Shaping a minibinder for a molybdenum cofactor guanylyltransferase

A tyrosine stood out on one loop of the target, its aromatic ring set in a run of mostly charged residues. The target was a probable molybdenum cofactor guanylyltransferase from Desulfovibrionaceae, and its partner was a 69-residue minibinder with two helices and a long tail loop. Every complex described here was modeled, and every binding outcome was predicted rather than measured.

Target sequence: MPNQSKITGIILAGGLGTRMGTVKKALLEVGGKTILRRLLDVYTPLFDEVIIAARDTKDFSSYGVPVALDHFQARSSLTGIHAGLKAMNSSHGFFAACDTPFLRPGLVQRLLTKVTPDDDVVIPIKEDGYREPLCAVYSKRCLEMIDAQLRQENFRIVGFFDQVRVREVPVTDLMAGDPELISFFNVNHPEELAQARQMIKRNPKAF

Starting binder sequence: RPTRRERRRDRRRHRLRFYLRQYLIAVERARQGNGGGAFIAEFMGDVLIRALANPEEEDRDDRDDDYQR

Folding the sequences together gives this model.
Amino acid sequence: MPNQSKITGIILAGGLGTRMGTVKKALLEVGGKTILRRLLDVYTPLFDEVIIAARDTKDFSSYGVPVALDHFQARSSLTGIHAGLKAMNSSHGFFAACDTPFLRPGLVQRLLTKVTPDDDVVIPIKEDGYREPLCAVYSKRCLEMIDAQLRQENFRIVGFFDQVRVREVPVTDLMAGDPELISFFNVNHPEELAQARQMIKRNPKAF
Amino acid sequence: RPTRRERRRDRRRHRLRFYLRQYLIAVERARQGNGGGAFIAEFMGDVLIRALANPEEEDRDDRDDDYQR
């Protein structure tokens, strides 16, 4: 797969988990693995280059992949995307945040097949027009627009999309790799964390 | 020109609608004999019920500025 060798995998690990009693959501455990470990287990077979984007190296350096430091004072997903884009050695990167513990490699593989060299963003879109900006491919060409947007203190991830080439991929095109779209189940609240833990306990071989 | 409060309500409605779709897909796969579908249907059903029963989550989400779906 020539396109996979030219796509870096970036895990956005800078998210807080304040609602769940932590300052590093990436290190919350779901079924005996951190969310970060679950994403790395998906990424490692798919990408030659894997990078963790984080605000410090503490607790992340032991995972055996480079850490791209997010030096922005403001904390946002967009500053993490900026850090990953800056550090990667490829033209395109696949980005996922540590709030999707059940990311399916099949969904990622199908999304990657949609990437062309001229695309700047390749992003899942749901039937109601909502997109998944934290499970998407971004080109290094986005870096200039993201940088300009961050200098204006605009942290909305989709804010620069009208300045670049965006390929929207209907989630129905991804379902062959993830029939129930479980990749998009998010853990942002204690209830969701508890449900994720129960899901693994009841069927530990499924994930 | 939606307000911040209106955008949060839209995101919650979107999330609930998507959970319902995931649930219905899983139920259909379970009816077709896929045991993974039954497990996921139970999981998504529980997630949906808890989200519907907790209207205060809308106010809790207003400070999560990295949620850009």

That tyrosine, Y130, lay against R11 and H14 on the binder's first helix, while the second helix faced target Q195 and M199. Each mutant was built on the best design so far, and every replacement was in the binder.

The first mutant combined D10->G in the first helix with E42->K in the second. D10 had grazed target Y130, and E42 had formed a salt bridge with target R202. As long as this pair was included, the binder was predicted to underperform the start. No reliable pose emerged. Lysine may have repelled the arginine, and glycine may have loosened the helix.

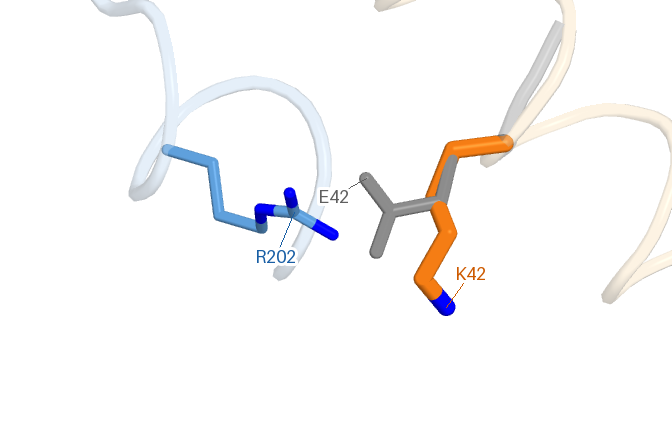
E42->K beside target R202, with the old side chain gray, the new one orange and target residues blue. Throughout, dashed lines are the polar contacts of just the one model drawn; a bond that most other predictions lack is treated as absent in the text.

Next came I40->K and Q68->W. I40, in the second helix, had rested against target E180, while Q68 in the tail had brushed target R156 and V158. This variant was predicted to bind far worse, and it could not be placed with confidence. Trading a hydrophobic side chain for a charge was one plausible cause, and tryptophan's bulk another.

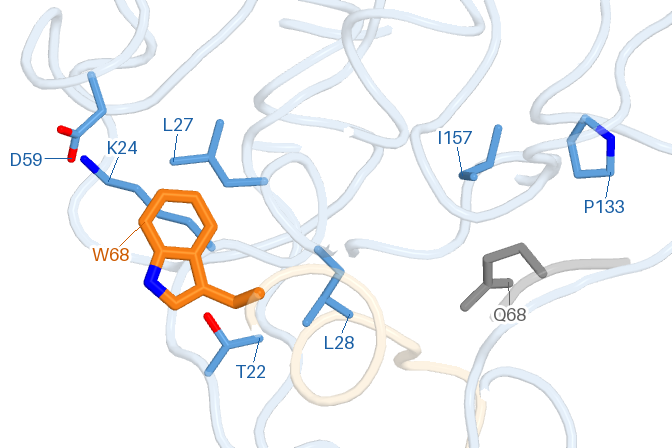
Q68->W laid onto the earlier design's pose, with target residues including L27, P133 and I157.

A26->Y enlarged a first-helix residue that had only skimmed target E180, and D64->Q changed a tail residue with no lasting partner. Under these replacements, predicted affinity fell sharply. The pose was uncertain, although a tyrosine might not have fitted where alanine had.

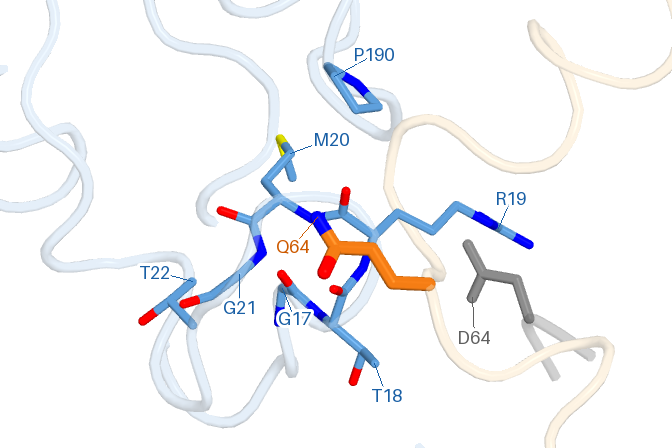
D64->Q laid onto the earlier design's pose, near target G17 through T22 and P190.

Another mutant paired D10->G with R15->H. These first-helix positions had made glancing contact with target Y130 and E192, respectively. Against the target, the pair made for a worse predicted binder, with no dependable pose. Both mutants containing D10->G had now fallen behind, which cast suspicion on the glycine without isolating it.

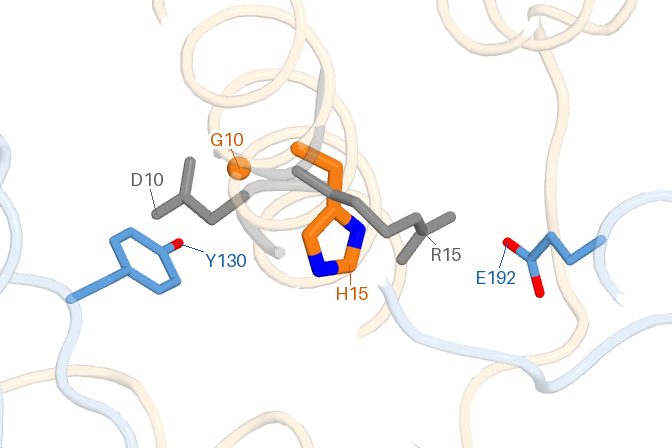
D10->G and R15->H with target Y130 and E192.

Y19->H and F43->P changed one residue in each helix. Y19 had hydrogen-bonded to target E192, and F43 had nestled among target F102, I182, F185, Q195 and M199. With both included, the binder was expected to trail the start. Its placement was unresolved, but proline probably disturbed the helix while removing a ring from a largely hydrophobic pocket.

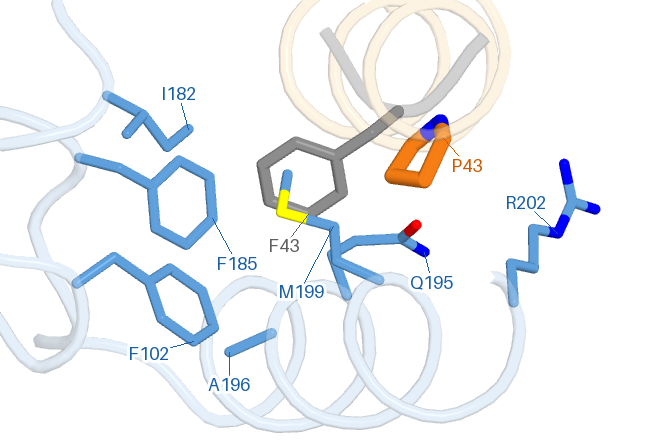
F43->P among target residues including F102, I182, F185 and M199.

D65->K reversed the charge of a tail residue that had held no steady contact. The variant was predicted to bind about as well as the start and was not kept. K65 formed a salt bridge with target D99 and touched target L134, while binder D64 hydrogen-bonded to the backbone of target S77. The cost of ordering a flexible tail may have offset these gains.

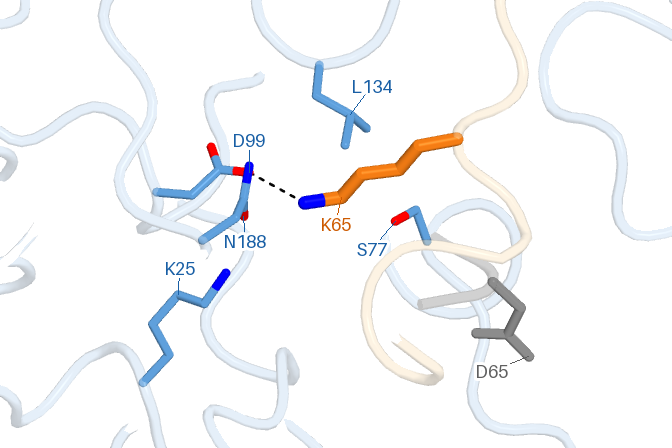
D65->K near target S77, D99 and L134, with the old binder laid onto the new pose.

F39->A removed a second-helix ring that had lain against target M199, N203 and F207. Under this replacement, predicted affinity rose greatly, giving a new best design so far. A39 touched only target N203, and binder R69 gained contact with target G129. The ring had perhaps crowded this surface, so that a smaller side chain let the helix settle.

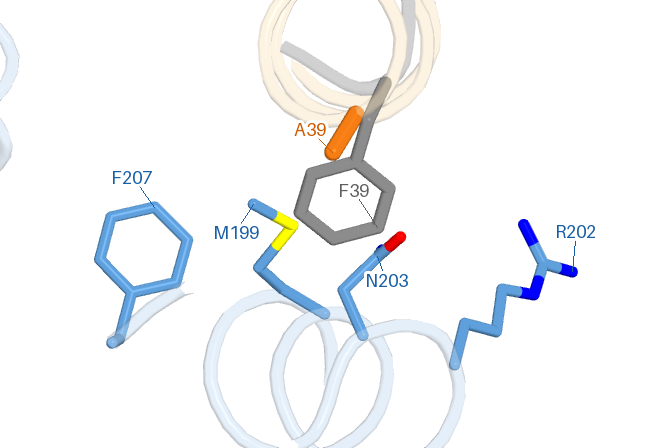
F39->A facing target M199, R202, N203 and F207.

On that background came I40->N and Y67->D. I40 had contacted target E180 and F207. Y67, in the tail, had leaned on target Y130, E132 and P133 and shared a backbone hydrogen bond with target R131. The pair made for a far worse predicted binder, without a trustworthy pose. Both replacements removed nonpolar surface, and either could have been responsible.

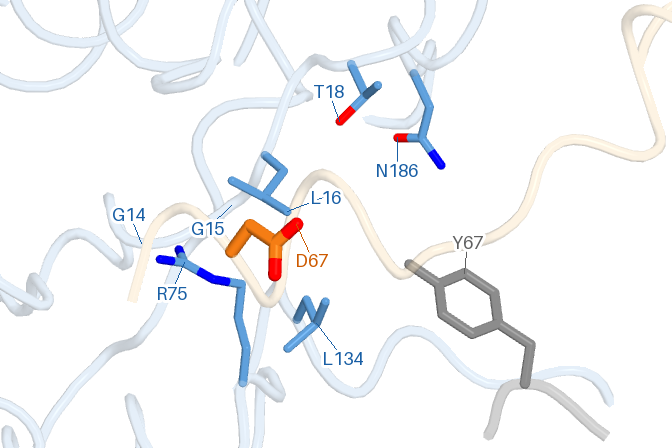
Y67->D laid onto the earlier design's pose, with target residues including L16, L134 and N186.

I40->V shortened that same neighbor of target E180 and F207 by one carbon. With valine included, the binder was predicted to track the best design so far closely, and isoleucine stayed. V40 still met target E180 but no longer reached F207. Alongside the lysine and asparagine mutants, this suggested that hydrophobic character mattered more than exact size.

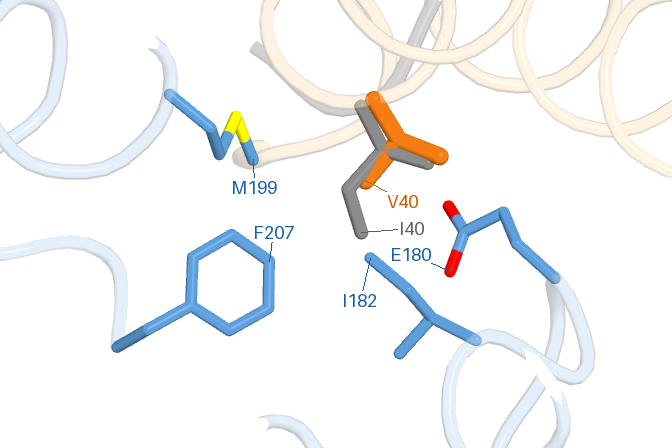
I40->V with target E180, I182, M199 and F207.

A39->Q and R50->N altered second-helix residues that had touched target N203 and Q195, respectively. This variant bound about as well in the model and was set aside. Both contacts survived and N50 also reached target E191, although binder D66 and Y67 lost contacts in the tail. Position 39 apparently accepted a flexible glutamine more readily than a rigid ring.

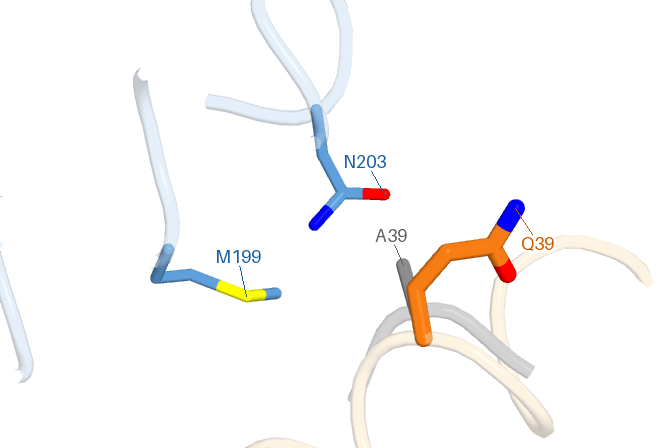
A39->Q beside target M199 and N203.

G36->E changed a second-helix position with no stable partner, and D61->W a tail residue that had grazed target R19. Under the pair, computed affinity moved upward, and both were carried forward. E36 formed a salt bridge with target R104, whereas W61 found no steady contact. Binder I40, E42 and F43 gained packing against target I182, R202 and A196, respectively, though binder R50 left target Q195. This pointed toward E36 anchoring the helix, but neither replacement was tried alone.

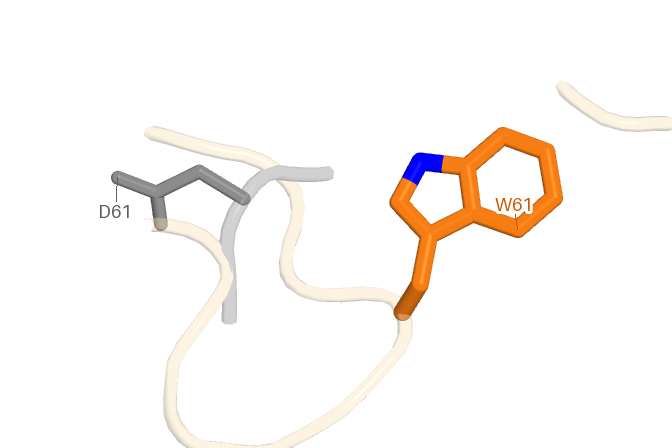
D61->W with the old binder laid onto the new pose and no target residue close enough to draw.

N54->R and R60->Y both lay in the tail. N54 had lacked a regular partner, and R60 had only brushed target D99, N186 and N188. Together they made for a better predicted binder, which became the best design so far. R54 rested on target H189 and formed a salt bridge with target E191. Y60 lay against target R19 and H189, hydrogen-bonding to H189 and the backbone of N188. Binder D62 also engaged target K25 and N188, while binder E42 and R50 gave up some contact. The pair plausibly fastened the tail around this polar target loop.

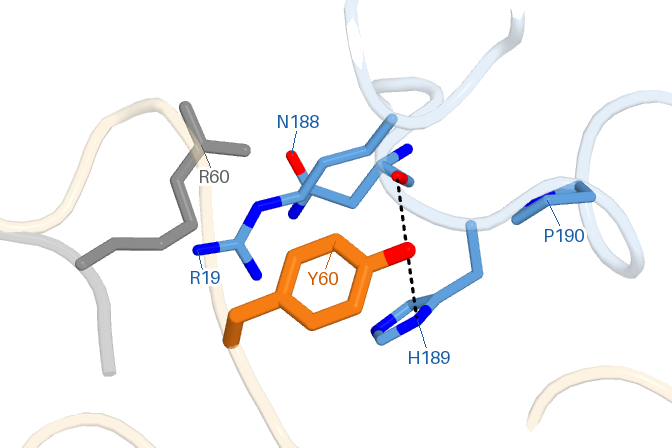
R60->Y with target R19, N188, H189 and P190, the old binder laid onto the new pose.

F18->Y was then combined with R54->E. F18, in the first helix, had fitted against target K126, L181 and F184, while R54 had held target H189 and E191. With these included, the binder was predicted to fall far behind the best design so far. Y18 lost target F184, E54 had no lasting contact, and binder D62 lost its salt bridge to target K25. Repulsion from target E191 and a hydroxyl in a greasy patch were both possible causes.

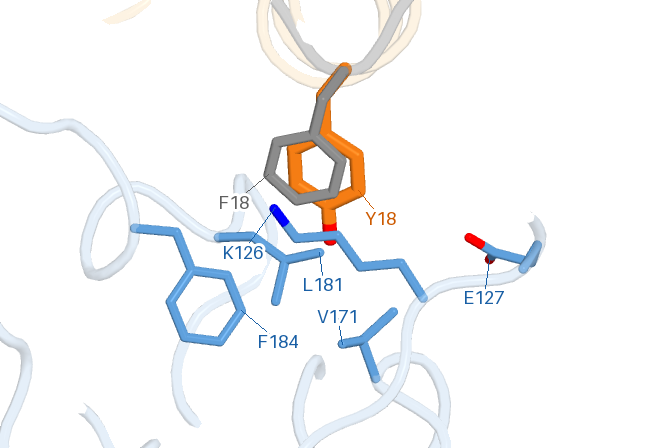
F18->Y among target residues including K126, L181 and F184.

R21->L and I25->R shifted a positive charge along the first helix. R21 had formed a salt bridge with target E127, and I25 had touched target E180. The variant was expected to bind about equally well and was not retained. L21 had no steady partner, but R25 lay along target M175 and E180 and hydrogen-bonded to the backbone of target P179. Loss and gain may have canceled out.

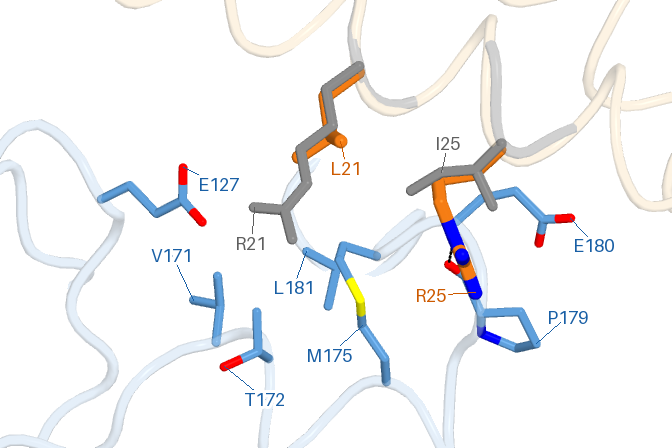
R21->L and I25->R with target residues including E127, M175, P179 and E180.

W61->D and Q68->D added acids to the tail. By then W61 had hydrogen-bonded to target N186 and touched target N188, while Q68 had hydrogen-bonded to target R156 and touched target V158. Under these replacements, predicted affinity hardly moved, and neither was kept. D61 hydrogen-bonded to both target asparagines, and D68 formed a salt bridge with target R156. One set of polar contacts seemed to substitute for another.

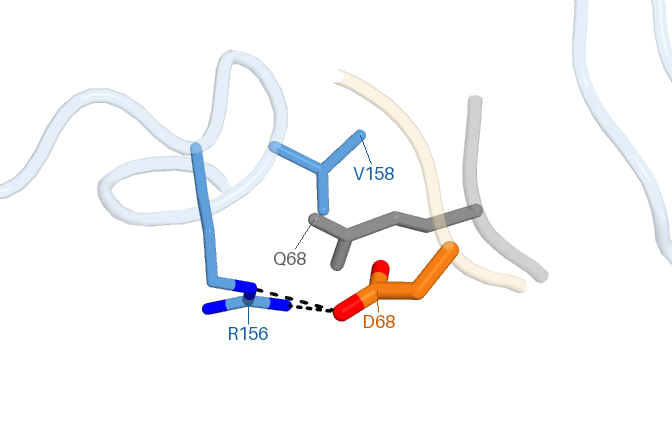
Q68->D beside target R156 and V158.

F43->I replaced the second-helix ring that had sat among target F102, I182, F185, Q195, A196 and M199. Against the target, this made for a worse predicted binder. I43 reached only target Q198 and M199, and binder I40 and M44 both lost touch with target I182. Despite some new contacts elsewhere, the shorter, branched side chain apparently could not fill the pocket.

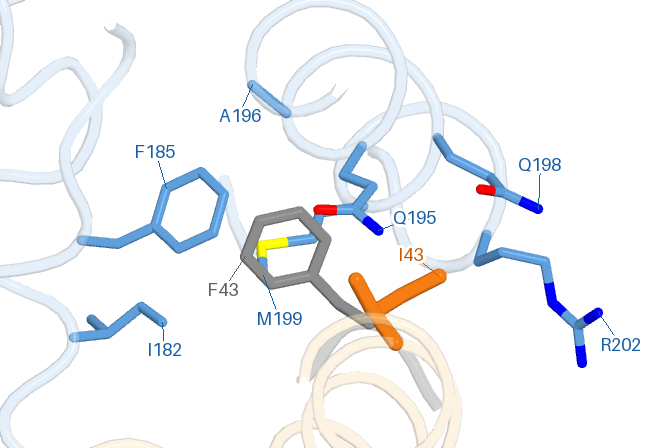
F43->I with target residues including I182, F185, Q198 and M199.

The best design overall carried G36->E, F39->A, N54->R, R60->Y and D61->W. It was predicted to bind far better than the start, with a confidently modeled interface.

Final binder sequence: RPTRRERRRDRRRHRLRFYLRQYLIAVERARQGNGEGAAIAEFMGDVLIRALARPEEEDYWDRDDDYQR

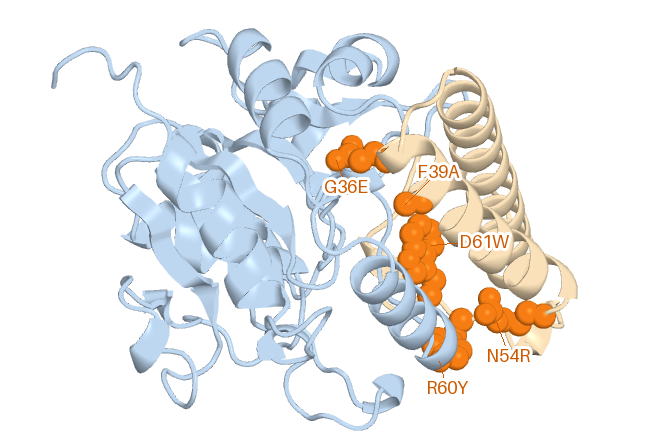
The whole final complex, with the target pale blue, the binder pale orange and side chains that differ from the start as orange spheres.

For this target, the predictions favored a second helix with phenylalanine at binder position 43, filling the pocket around target F102, I182 and F185, supported by isoleucine or valine at 40 and a small or flexible residue at 39. These preferences had the firmest support, since each position was also varied alone. On the first helix, R11 and H14, never varied, held target Y130, while F18 covered target L181 and F184.

Paired replacements suggested further preferences: an acid at binder position 36 facing target R104, a base at 54 facing target E191, and tyrosine at 60 beside target H189. Binder positions 21, 25, 50, 61 and 65 appeared more forgiving. The predictions disfavored phenylalanine at 39 and loss of the ring at 43. With less certainty about individual blame, they also argued against polar residues at 40, glycine at 10, tyrosine at 18 or 26, aspartate at 67, and reversed charges at 42 or 54.